# Substitutions in a minibinder against an addiction module antidote protein

The target was an addiction module antidote protein from Noviherbaspirillum.

Target sequence: MSKANKESAPSPEVRLESHQDVAAYLERLAGQGDPQAFIAGLGQVARAKGMTKIAREIGVGRESLYKSLSDHGNPEVDTVLKVVNALGLQIAFVPKQQ

Starting binder sequence: SETPAEREARRRIRAFSRILESPEVSEEEFEEGLAILRFLKRKGLFRLFEEHLGMGPDDIEQMFSEAMPPEEFRRLKRELRRVLQ

Folding the sequences together gives this model.
């Protein structure tokens, strides 16, 4: 993937083609300190990859996953971690800089 | 409080939830879902569907496309889009 083309304002759908792009997107949202923005972004990624497939992989009902990852959703941490894993990602903790 | 149309819409939305629980969606279940969506569109109550289920039009289309055989959904997709527009 060419680095020169990343300066345009890409939509989330364009950035969901690689695990690196998804990871960067979600890391940026998590760093903002706004849980709802992160949940919404996670929902966008999950929708792009296939909500039915993810629901099946993590063992939850399709309806439950849609509601959890909606704009007003409040998923349990268990659900969030399972979705992240199903997306082929893992969570890493990085200390904030002073 | 809630109007009779809103009460019926909630009953219909709960019936749609049954389709969401099915691992594969049959053509009969698609037609049931479509009838529900038409009712909600006609009554101007589709927002209740979105609030209750967390699904917009693109989500509904994607769900059916993933839960039905590709040939079957390809044949039915145009009608679904017409209802959802």
């Amino acid at each position: 993937m060419s680095k020169a083309n990343k300066e345009s304002a890409p939509s989330p759908e364009v950035r969901l083609e690689s695990h690196q792009d998804v990871a960067a997107y979600l890391e940026r949202l998590a760093g903002q300190g706004d849980p709802q923005a992160f949940i919404a972004g996670l929902g966008q990624v999950a929708r792009a990859k296939g909500m039915t497939k993810i629901a099946r992989e993590i063992g939850v009902g399709r309806e439950s996953l849609y509601k959890s990852l909606s704009d007003h959703g409040n998923p349990e941490v268990d659900t969030v971690l399972k979705v992240v894993n199903a997306l082929g990602l893992q969570i890493a903790f990085v200390p904030k800089q002073q | 409080s809630e109007t009779p149309a809103e009460r019926e819409a909630r009953r219909r939305i709960r019936a749609f939830s049954r389709i969401l629980e099915s691992p594969e969606v049959s053509e009969e279940e698609f037609e049931e879902g479509l009838a529900i969506l038409r009712f909600l569109k006609r009554k101007g109550l589709f927002r209740l569907f979105e609030e209750h289920l967390g699904m917009g039009p693109d989500d509904i289309e994607q769900m059916f496309s993933e839960a039905m055989p590709p040939e079957e959904f390809r044949r039915l997709k145009r009608e679904l889009r017409r209802v959802l527009q």

Every structure and binding outcome here was computed rather than measured.

## Binder helix 1 and the adjoining loop

The first trial, P23E, replaced a binder loop proline that only grazed target Arg56 and Arg62. With the starting design as reference, predicted affinity increased greatly. Glu23 also made only marginal contact, so the gain may have come from longer-range attraction to the two arginines or from a freer backbone. This variant became the current lead.

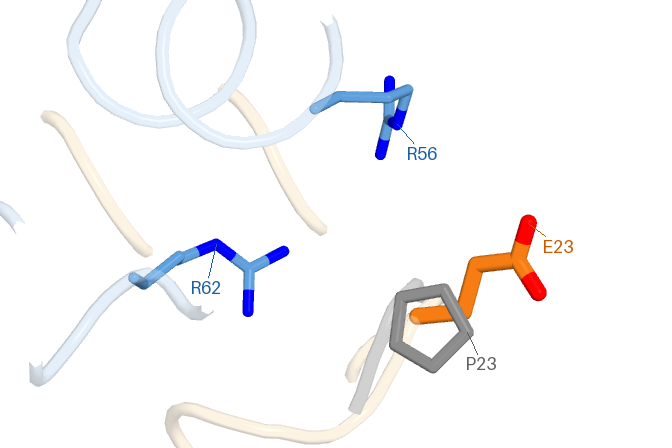
P23E, with the old side chain in gray, the new one in orange, and target Arg56 and Arg62 in blue. These views use one predicted model apiece and draw its polar contacts as dashes; a bond that most other predictions lack is treated as absent in the text.

Binder Leu20 rested against target Glu63 and made a backbone hydrogen bond to target Arg62. L20R, when placed in the current lead, shifted predicted binding very unfavorably. The model found no reliable binding arrangement, suggesting that a long, charged side chain could not reproduce leucine's fit.

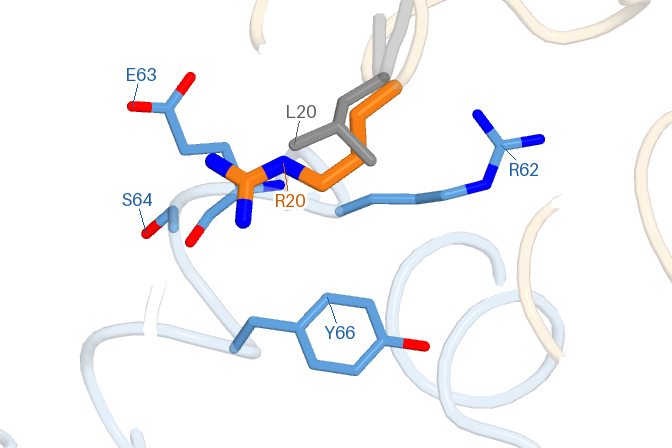
L20R overlaid on the earlier pose, near target Arg62, Glu63 and Tyr66.

## The acidic residues of binder helix 4

The next trial combined D59A and E66L. Binder Asp59 had formed a salt bridge with target Arg47 and lain against it and target Tyr66, while binder Glu66 had packed against target Thr52, hydrogen bonding to its side chain and backbone. Relative to the current lead, predicted affinity was sharply lowered. The complex became uncertain, and this trial alone could not divide the blame between the substitutions.

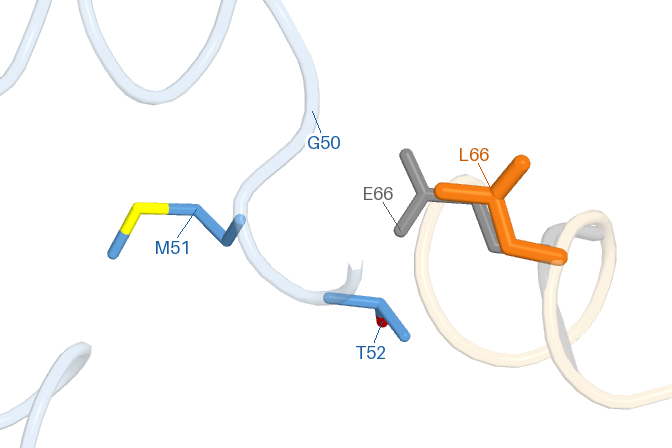
E66L overlaid on the earlier pose, near target Gly50, Met51 and Thr52.

E66A changed only the binder glutamate facing target Thr52. Per the model, it probably impaired recognition severely. No dependable pose emerged. Neither alanine nor leucine has a side chain that accepts hydrogen bonds, so the bonds to Thr52 likely helped anchor the binder.

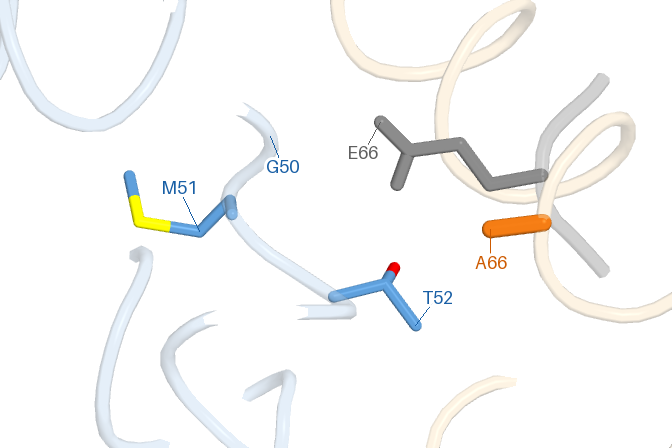
E66A beside target Gly50, Met51 and Thr52.

D59A was then tried alone, removing the carboxylate paired with target Arg47. The computed verdict was a probable impairment, and a large one. The binder could not be placed with confidence even with its Glu66 intact, which suggested that the salt bridge mattered independently.

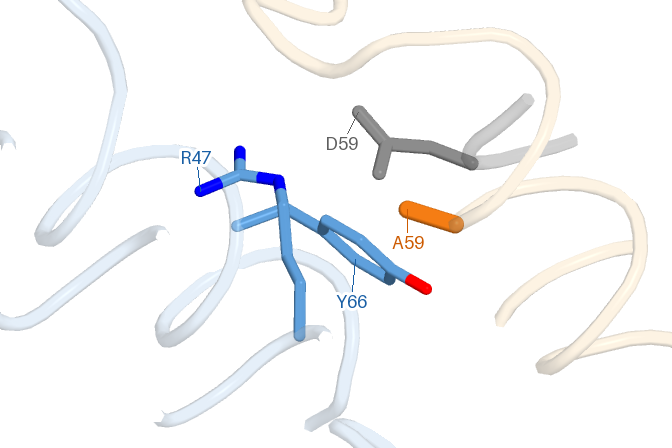
D59A overlaid on the earlier pose, near target Arg47 and Tyr66.

## Around target Glu63 and Arg47

L53E replaced a leucine on binder helix 3 that leaned on target Glu63. Compared with the current lead, it was predicted to reduce affinity greatly. No trustworthy complex resulted, plausibly because a nonpolar contact had become a negative charge beside another negative charge.

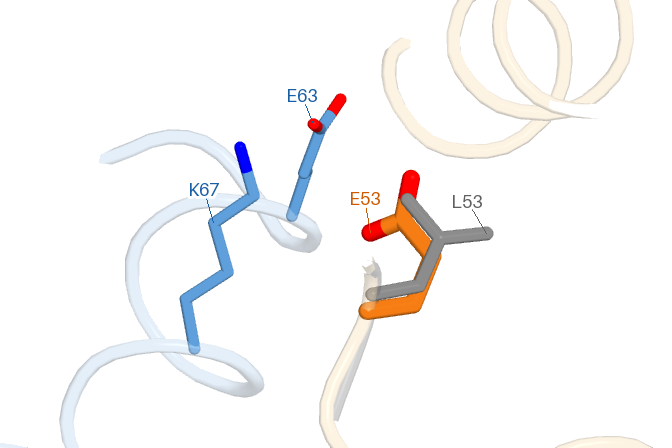
L53E overlaid on the earlier pose, near target Glu63 and Lys67.

E23A and D59P together altered the binder glutamate near target Arg56 and Arg62 and the aspartate paired with target Arg47. Predicted affinity decreased steeply from that of the current lead, and the docking was unresolved. Two acids facing arginines were gone, and proline can disturb a helix, but these effects were not separated.

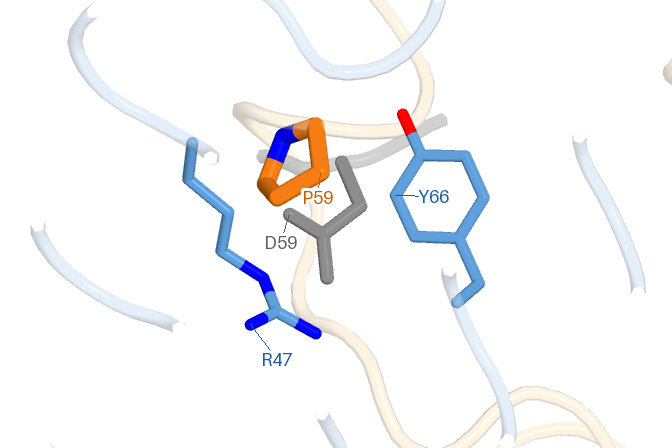
D59P overlaid on the earlier pose, near target Arg47 and Tyr66.

L20I exchanged the binder leucine lying against target Glu63 for its isomer. In the current lead, it shifted modelled binding strongly for the worse. Ile20 kept both of leucine's contacts and added packing against target Arg62, so the contacts did not explain the loss. Isoleucine branches closer to the backbone and may have suited this helical position less well.

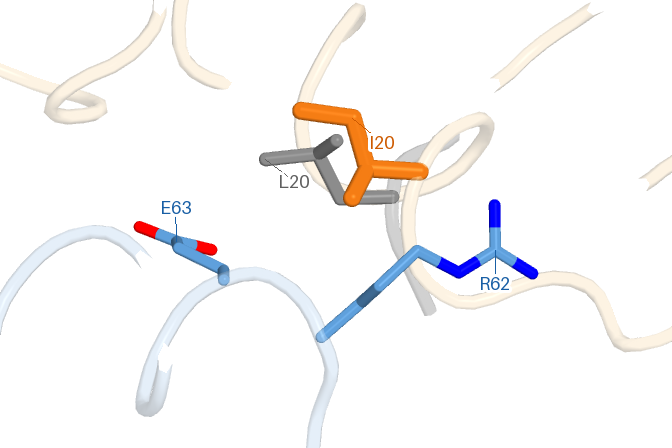
L20I beside target Arg62 and Glu63.

Q62S shortened binder Gln62, which had hydrogen bonded to the backbone of target Arg47. Relative to the current lead, expected affinity was lowered. Ser62 made no consistent contact with the target, probably because its hydroxyl could not reach as far as the glutamine amide.

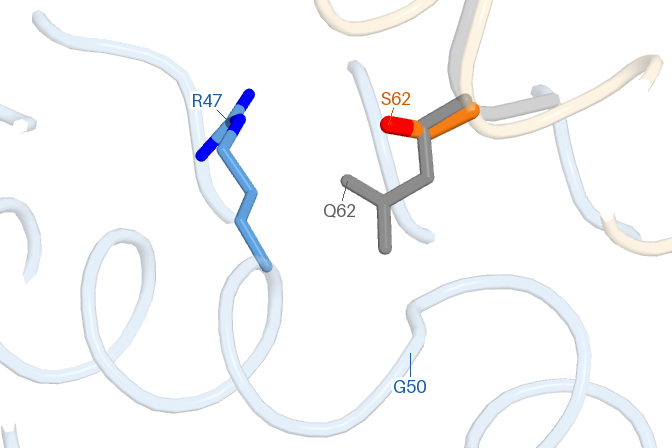
Q62S beside target Arg47 and Gly50.

L53F put an aromatic ring in place of binder Leu53, which had touched target Glu63. According to the model, it probably enhanced recognition, and it was carried forward with P23E. Phe53 still packed against Glu63, while binder Glu23 gained a salt bridge to target Arg56 and binder Glu66 gained contact with target Gly50. The larger nonpolar side chain may have seated the binder better without the repulsion expected of glutamate.

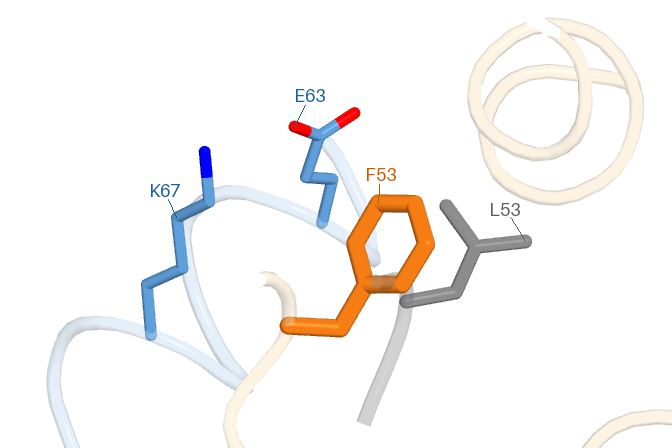
L53F beside target Glu63 and Lys67.

Q62Y replaced the binder glutamine bonded to the backbone of target Arg47. The prediction was a probable impairment of large size, and the binder's placement became unreliable. Taken with the serine result, this suggested that the site called for glutamine's reach without the bulk of a rigid ring.

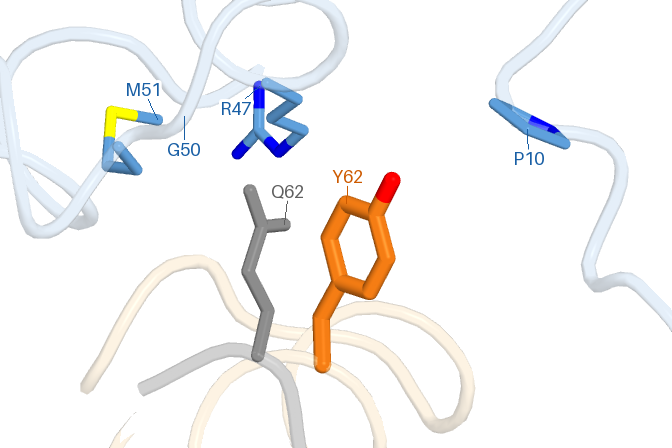
Q62Y beside target Arg47, Gly50 and Met51.

D59R reversed the charge of the binder aspartate that met target Arg47 and Tyr66. Compared with the current lead, it was predicted to reduce affinity sharply. The model settled on no convincing complex. As with alanine and proline, the salt bridge was no longer possible, and arginine probably added repulsion from Arg47.

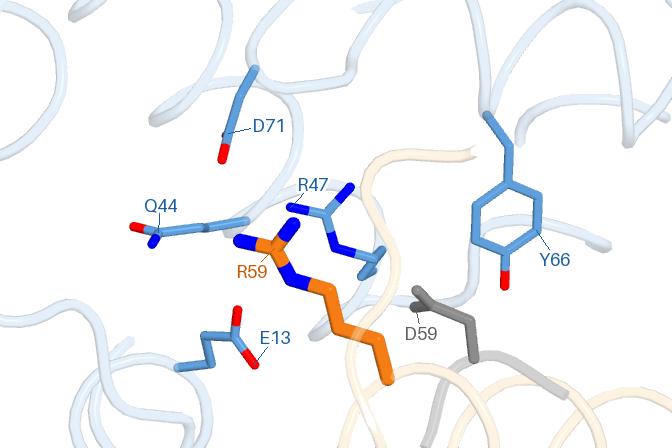
D59R overlaid on the earlier pose, with target residues including Arg47 and Tyr66.

## Around target Arg62 and the interface rim

H52R and A67L changed two peripheral binder residues: His52 had brushed target Glu63 and Lys67, and Ala67 had just reached target Arg62. With the current lead as reference, computed affinity decreased. Arg52 formed a salt bridge with target Glu63, and Leu67 packed against target Arg62. However, binder Met63 lost its contact with Arg62, and binder Glu66 lost both its contact with target Gly50 and its bond to the target Thr52 backbone. The pair apparently gained contacts at the expense of more useful ones.

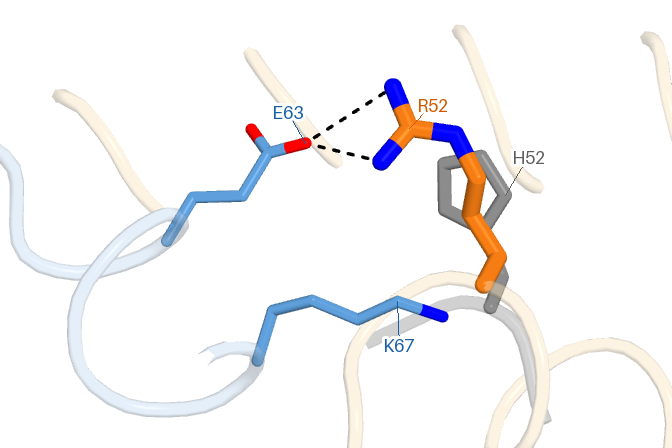
H52R beside target Glu63 and Lys67.

M63Q put a polar side chain of similar size in place of binder Met63, which had lain against target Arg62. Per the model, it probably weakened recognition greatly. No well-defined pose remained. Arginine offers a hydrocarbon stem as well as a charge, and methionine may have matched that surface better than an amide could.

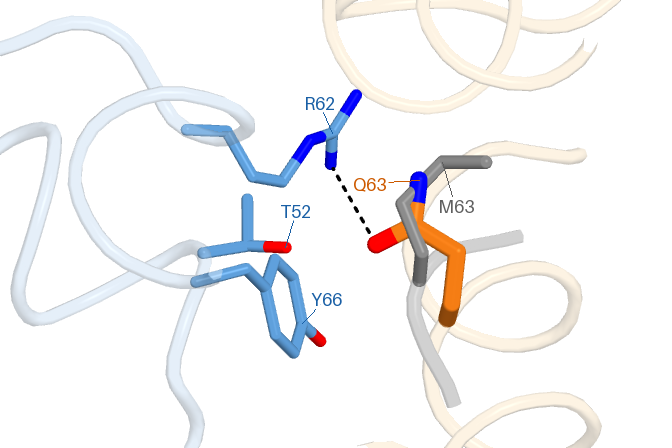
M63Q beside target Thr52, Arg62 and Tyr66.

S22I and M63F altered two binder residues that met target Arg62, Ser22 through a backbone hydrogen bond and Met63 through packing. The modelled outcome was a probable, severe impairment. Both new residues kept those contacts, and only the packing of binder Glu66 against target Gly50 disappeared, which hardly explained so large a drop. Either bulkier side chain might have strained the fit.

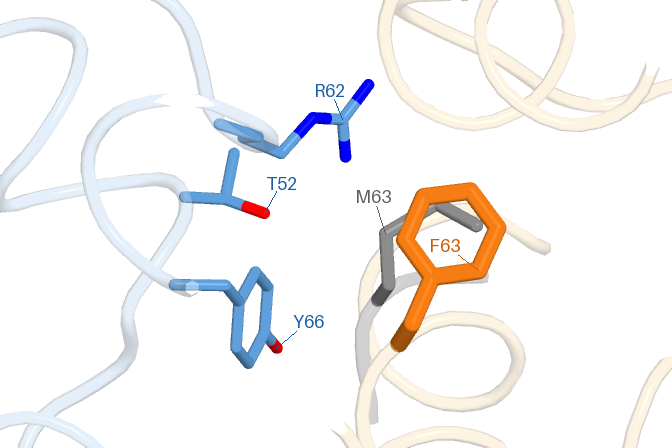
M63F beside target Thr52, Arg62 and Tyr66.

L20Y and H52F replaced binder Leu20, which contacted target Arg62 and Glu63, and binder His52, which skimmed target Glu63 and Lys67. The pair was predicted to reduce affinity far below that of the current lead, and it gave no credible binding geometry. Earlier results at position 20 made tyrosine a reasonable suspect, although neither substitution was tested alone.

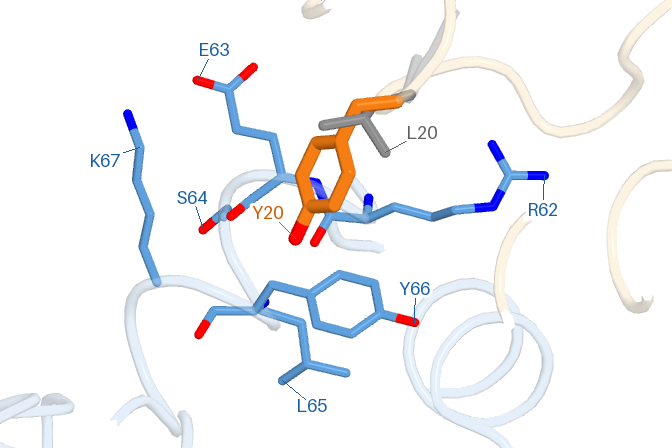
L20Y overlaid on the earlier pose, with target residues including Arg62, Glu63 and Tyr66.

V25I and E51R changed binder Val25 in the loop and Glu51 in helix 3, neither of which had a persistent target contact. Placed in the current lead, they shifted predicted binding favorably, and both were kept. Ile25 came lightly against target Arg62, while Arg51 still had no lasting partner on the target. The contacts explained little; an indirect effect on the binder's shape or charge was possible, and neither substitution could be credited alone.

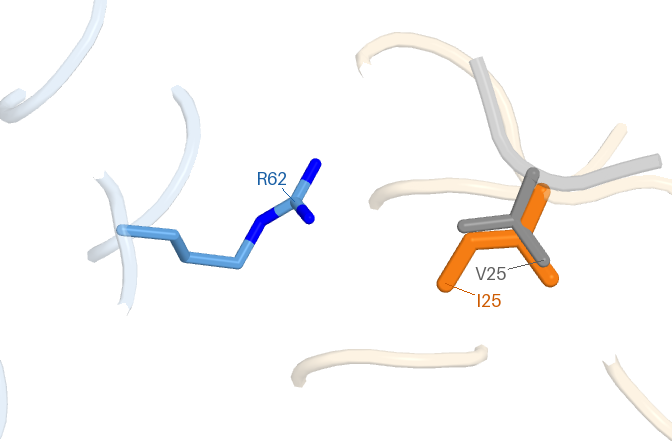
V25I beside target Arg62.

## The interface as a whole

The best design carried P23E, V25I, E51R and L53F. It was predicted to bind far better than the starting design, with a confidently modelled interface.

Final binder sequence: SETPAEREARRRIRAFSRILESEEISEEEFEEGLAILRFLKRKGLFRLFERHFGMGPDDIEQMFSEAMPPEEFRRLKRELRRVLQ

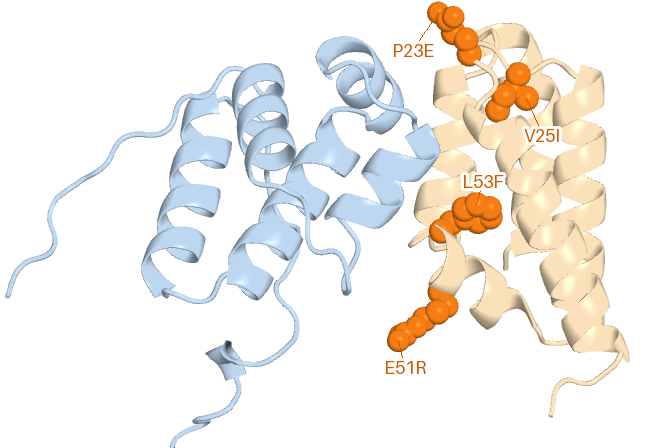
The final complex, with the target in pale blue, the binder in pale orange, and side chains that differ from the start as orange spheres.

The predictions favored acidic binder residues at three places: Asp59 against target Arg47 and Tyr66, Glu66 hydrogen bonded to target Thr52, and Glu23 paired with target Arg56. They also favored the long, polar side chain of binder Gln62, which reached the backbone of target Arg47. Backbone hydrogen bonds completed this network, from binder positions 20, 22 and 23 to target Arg62 and from binder Gly54 to target Arg47.

For packing, the predictions favored particular nonpolar shapes: binder Leu20 and Phe53 against target Glu63, and flexible binder Met63 against target Arg62 and Tyr66. They disfavored removing the acids at binder positions 59 and 66, placing like charges opposite target Arg47 or Glu63, shortening or enlarging binder Gln62, making binder position 63 polar, and replacing Leu20 even with its isomer. Extra contacts at the rim brought no predicted benefit when established ones were lost along the way.